The target is the ferrous iron transporter FeoA-like domain-containing protein from Pseudovibrio.

Target sequence: MSSGEQPQSGPLHEAPLNHPLRIVRLGRTRMDAVHLRSLGLTENQQLTVLRGNKNQPRVIASGANRVALGVDLARTITVEVA

Starting nanobody, numbered sequentially along the chain: QVQLVESGGGLVQPGGSLRLSCAASGFTFDDYDMNWYRQVPGQGLEWVTSISDAGFPLYADSVKGRFTVSRDNPKSTVSLQMNSLKPEDTGVYYCMAQDLADPDLKHWGQGTQVTVSS

Every structure and binding outcome here is a computed prediction; nothing has been measured experimentally.

The first mutant makes the substitution A54I in the binder's CDR2, where alanine rests against the target's Glu14 and Lys54. It is expected to make no real difference, so the starting design remains the baseline, the best design so far. Ile54 keeps Glu14 but loses Lys54, and the binder's Asp53 drops its hydrogen bond to the Lys54 backbone. The extra bulk seems to buy nothing.

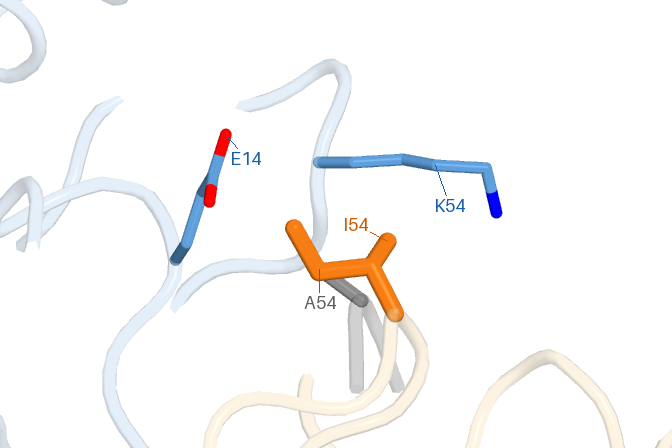
A54I beside target Glu14 and Lys54, with the old side chain gray, the new one orange and target residues blue. Each close-up shows one of several predicted models, with close polar atoms joined by dashes; the text follows the consensus of the predictions, so the two can differ.

F56G removes a CDR2 ring that lies across target Ser9, Gly10, Glu14, Ala15, Pro16 and Val79. This is expected to hurt. Glycine only grazes Glu14 and Pro16, and other binder residues lose contacts with target Gln6 and Pro7. The ring probably both covers this patch and steadies the target's N-terminal stretch.

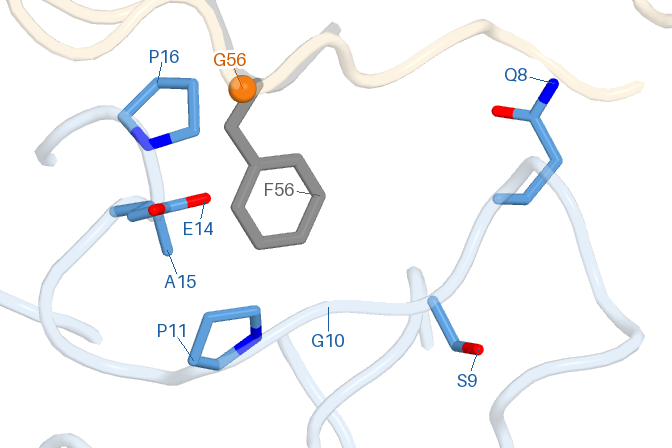
F56G with target Gln8 through Pro11 and Glu14 through Pro16.

D33N/F56P/Y59F changes the same ring along with CDR1 Asp33, which touches target Pro16 and hydrogen-bonds to the Leu17 backbone, and CDR2 Tyr59, which meets target Gln6. The combination is expected to hurt badly. No reliable pose emerges; losing Phe56 is a likely contributor, though the three effects cannot be separated.

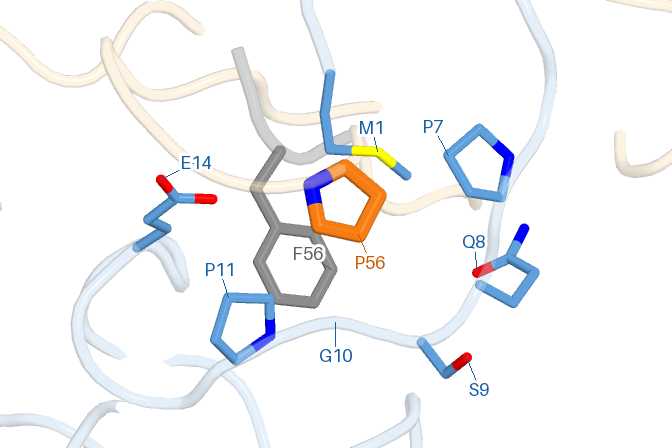
F56P laid onto the baseline's pose, near target Pro7 through Pro11 and Glu14.

In CDR2, Ser52 hydrogen-bonds to the target's Glu14 backbone and sits against Pro16. S52T adds a methyl group, and is expected to hurt severely. The binder can no longer be placed with confidence, suggesting that this spot has no room for a branched side chain.

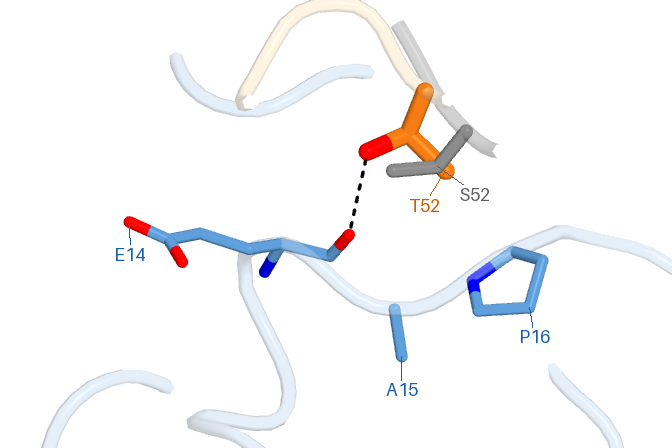
S52T beside target Glu14, Ala15 and Pro16.

P103E replaces a CDR3 proline lying against target Leu17 and Arg51. It is expected to help, and joins the baseline. Glu103 forms a salt bridge with Arg51, while binder Asp53 gains one with target Arg58 and binder Gln98 reaches Leu17. Charge pairing along this basic edge plausibly explains the gain.

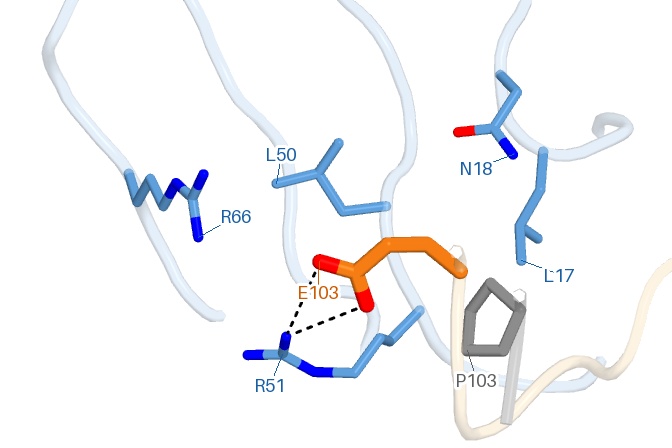
P103E with target Leu17, Asn18, Leu50, Arg51 and Arg66.

Next comes D31E/D53V/G55D. In CDR1, Asp31 skims target Asn53; in CDR2, Gly55 skims target Ser2 and Ser3, while Asp53 contacts target Asn53, Lys54 and Arg58. No appreciable change is expected, and the baseline stands. Glu31 stays peripheral, and neither Val53 nor Asp55 holds a steady contact, so Asp53's polar bonds may be worth little, perhaps because water competes for them.

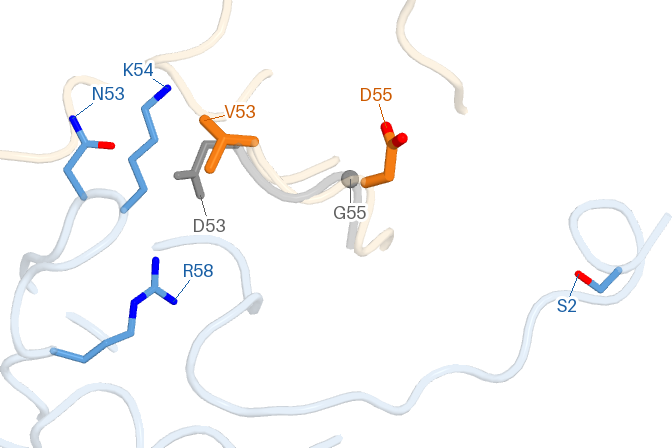
D53V and G55D with target Ser2, Asn53, Lys54 and Arg58.

D53E/L100A/A101V alters Asp53 again, plus two CDR3 residues: Leu100, which leans on target Leu17 and Asn53 and pairs backbones with Gly52, and Ala101, which brushes target Arg51. The expected effect is neutral, and none is kept. Glu53 forms a salt bridge with target Lys54, Ala100 retains only the backbone bond, and Val101 hardly reaches the target. Small gains and losses may cancel.

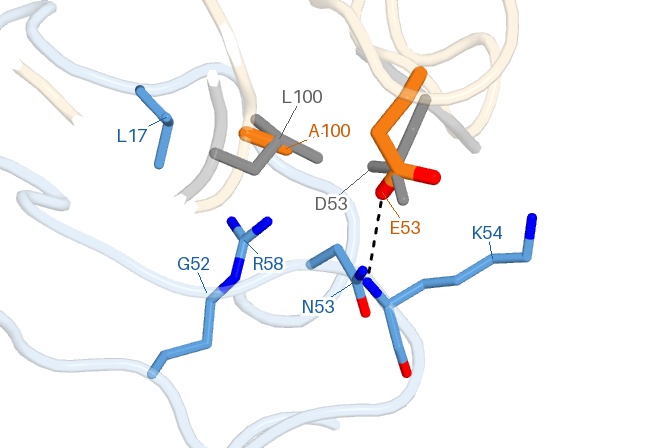
D53E and L100A with target Leu17, Gly52, Asn53, Lys54 and Arg58.

Y59L swaps the CDR2 tyrosine on target Gln6 for a smaller aliphatic residue. This one is expected to help and is carried forward. Leu59 touches both Gln6 and Gln8, and its backbone hydrogen-bonds to Gln8. Gln6 also trades a backbone partner in the binder's framework, Phe67 for Val69. Leucine apparently lets the target's N-terminal stretch settle more snugly.

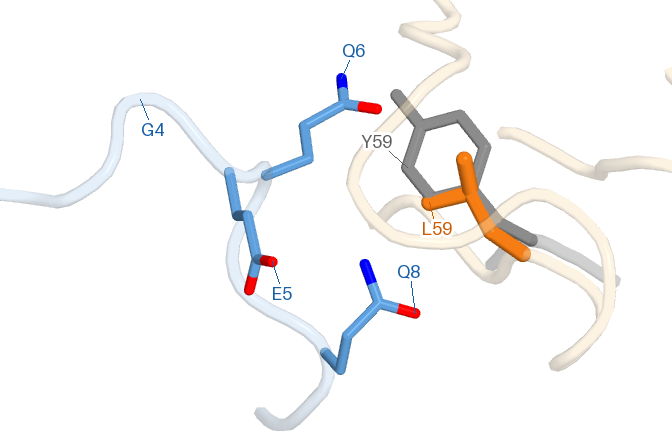
Y59L beside target Gly4, Glu5, Gln6 and Gln8.

L100T/A101L returns to CDR3, where Leu100 meets target Leu17, Gly52 and Asn53, and Ala101 just reaches target Arg51. Together the substitutions are expected to help, and both enter the baseline. Thr100 preserves leucine's contacts and adds a hydrogen bond to Asn53, while Leu101 lies against target Gly52 and Gln56. The hydroxyl, the added packing or both could be responsible.

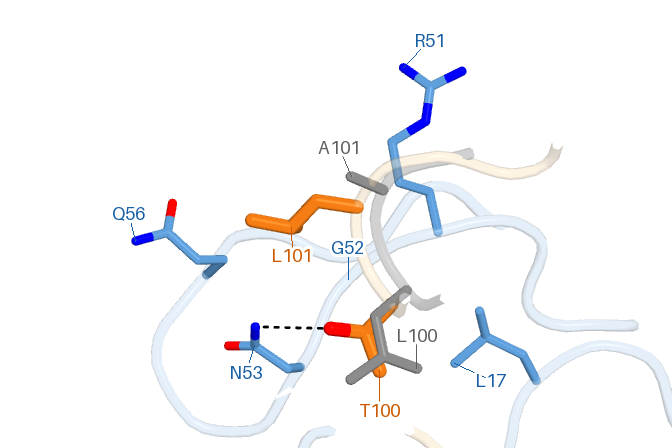
L100T and A101L with target Leu17, Arg51, Gly52, Asn53 and Gln56.

P57A/E103P changes CDR2 Pro57, which touches target Gln6, and Glu103, which in the current baseline rests on target Leu50 without its salt bridge. The pair is expected neither to help nor to hurt, and is set aside. Ala57 still meets Gln6, and Pro103 recovers target Leu17 and Arg51, apparently an even exchange.

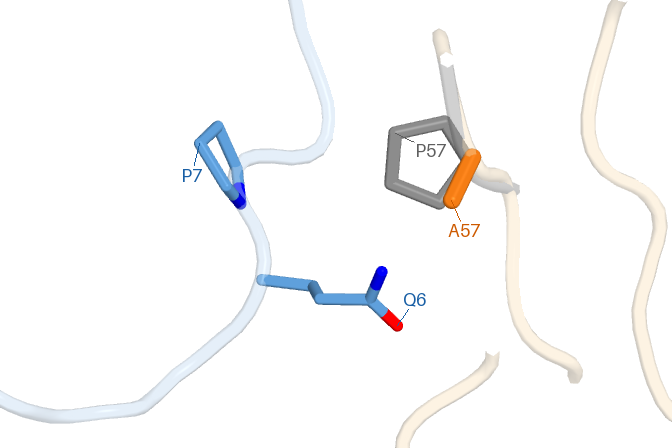
P57A beside target Gln6 and Pro7.

In D53N/F56S/E103D, the outgoing residues are Asp53, now salt-bridged to target Lys54, Phe56 on its broad patch, and Glu103 on target Leu50. The mutant is expected to hurt a great deal, and yields no trustworthy pose. Since positions 53 and 103 tolerate other changes, suspicion falls on the missing ring, though it is not isolated here.

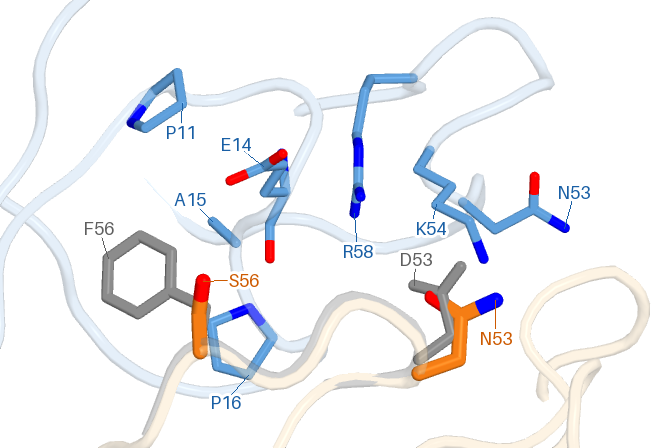
F56S and D53N laid onto the baseline's pose, near target Pro11, Glu14 through Pro16, Asn53, Lys54 and Arg58.

E103P alone takes the CDR3 glutamate off target Leu50. Predicted binding is essentially unchanged, so the baseline keeps Glu103. Proline again covers target Leu17 and Arg51, and binder Gln98 regains a hydrogen bond to target Asn18. Glutamate's earlier advantage seems to depend on a salt bridge that this baseline no longer makes.

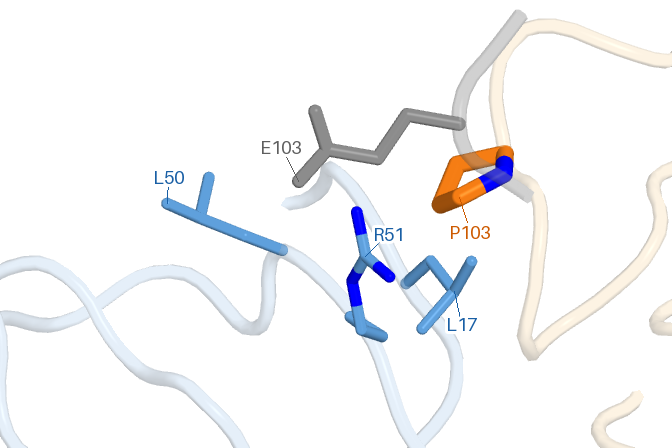
E103P with target Leu17, Leu50 and Arg51.

L59D puts a charge where the CDR2 leucine nestles against target Gln6 and Gln8. The substitution is expected to hurt. Asp59 keeps the backbone hydrogen bond to Gln8 and adds a side-chain one, but loses the packing. Nonpolar contact appears to matter more here than extra hydrogen bonding.

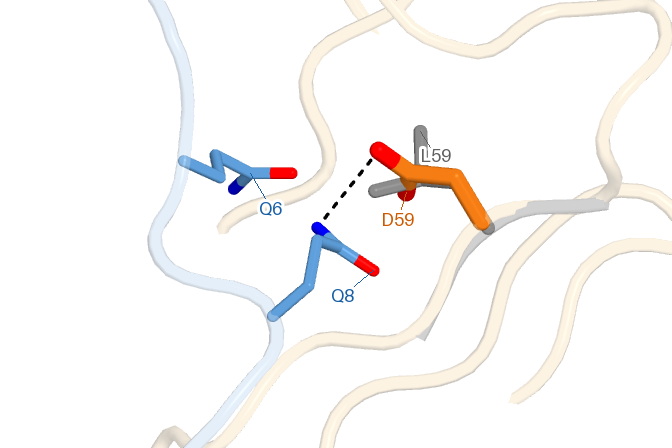
L59D beside target Gln6 and Gln8.

P57A by itself removes the CDR2 proline ring from target Gln6. It is expected to leave binding about level, and is not adopted. Ala57 makes only glancing contact with target Gln6, Pro7 and Gln8, and binder Phe56 and Leu59 stop packing against Gln8. That much loosening seems tolerable.

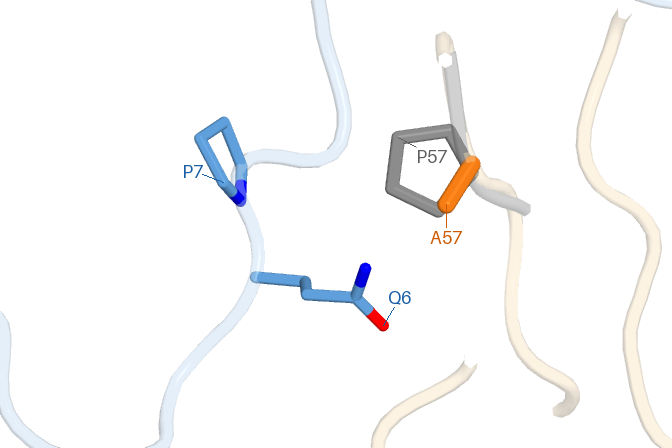
P57A with target Gln6 and Pro7.

S50I/E103P/L105I involves CDR2 Ser50, hydrogen-bonded to target His19, Glu103 on target Leu50, and CDR3 Leu105, which has no lasting target contact. The trio is expected to help and becomes the baseline. Ile50 exchanges the hydrogen bond for packing against the rings of target Pro16 and His19, Pro103 returns to target Leu17 and Arg51, and Ile105 stays off the interface. Because E103P alone is neutral, Ile50 is a plausible source of the gain, but it is never tested separately.

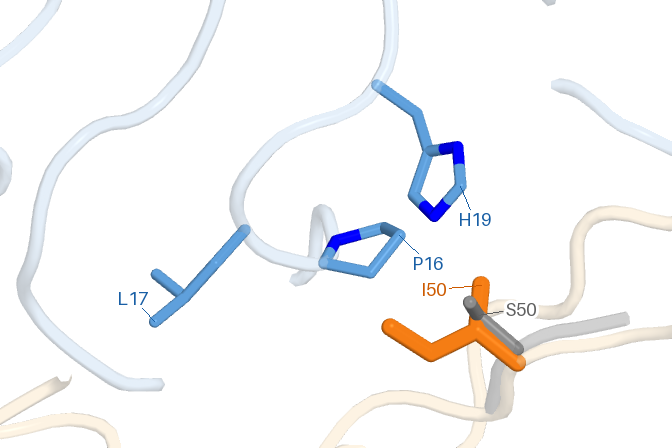
S50I beside target Pro16, Leu17 and His19.

I50S/L59Y/T100G replaces Ile50 on target Pro16 and His19, Leu59 on target Gln6 and Gln8, and Thr100 on target Leu17 and Asn53. Taken together, these are expected to hurt. Ser50 bonds to His19 again, Tyr59 lacks the backbone bond to Gln8, and Gly100 keeps only its backbone pairing with target Gly52. The cost may be spread across all three sites.

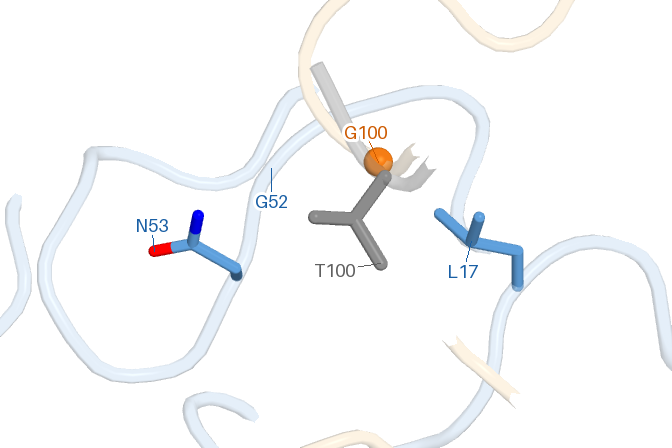
T100G with target Leu17, Gly52 and Asn53.

P57S places a small polar residue where the CDR2 proline meets target Gln6. It is expected to hurt, so proline stays. Ser57 scarcely reaches target Gln6 and Gln8, but alanine loosens similarly without penalty, so the contacts do not explain the difference.

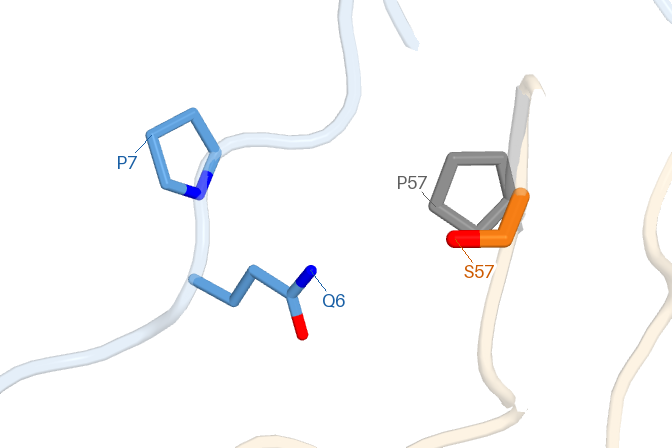
P57S beside target Gln6 and Pro7.

The best design overall is the baseline reached with S50I/E103P/L105I. It differs from the start by S50I/Y59L/L100T/A101L/L105I, with position 103 back at proline. Its interface is modelled with confidence, and it is predicted to bind far better than the starting nanobody.

Final sequence: QVQLVESGGGLVQPGGSLRLSCAASGFTFDDYDMNWYRQVPGQGLEWVTIISDAGFPLLADSVKGRFTVSRDNPKSTVSLQMNSLKPEDTGVYYCMAQDTLDPDIKHWGQGTQVTVSS

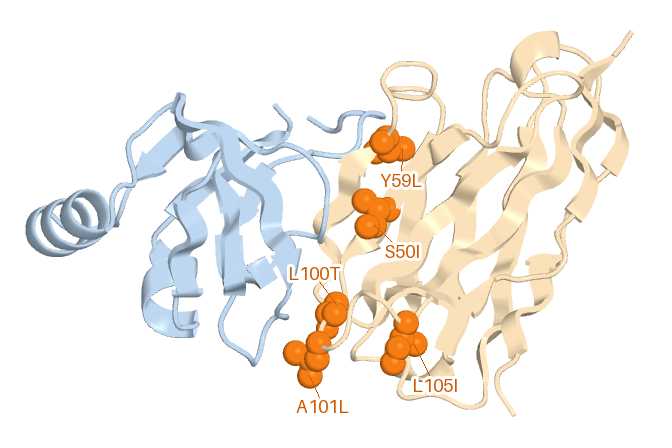
The final complex, with the target pale blue, the binder pale orange and side chains that differ from the start as orange spheres.

The predictions favor a binder whose CDR2 covers the target surface around Pro16 and His19. That means the aromatic ring of Phe56, a small serine at 52 bonded to the target's Glu14 backbone, and probably a hydrophobic residue at 50 alongside the unchanged Leu58. Against target Gln6 and Gln8, they prefer leucine at 59 to tyrosine or aspartate, with proline or alanine at 57.

In CDR3, they favor Thr100 and Leu101 as a pair, offering hydrogen bonds and packing around the target's Gly52. Position 103 accepts proline or glutamate, the latter apparently having an edge only when it pairs with target Arg51. Binder positions 31 and 53 through 55 look permissive. The changes to avoid are removing the ring at 56, branching at 52, and putting serine at 57 or aspartate at 59.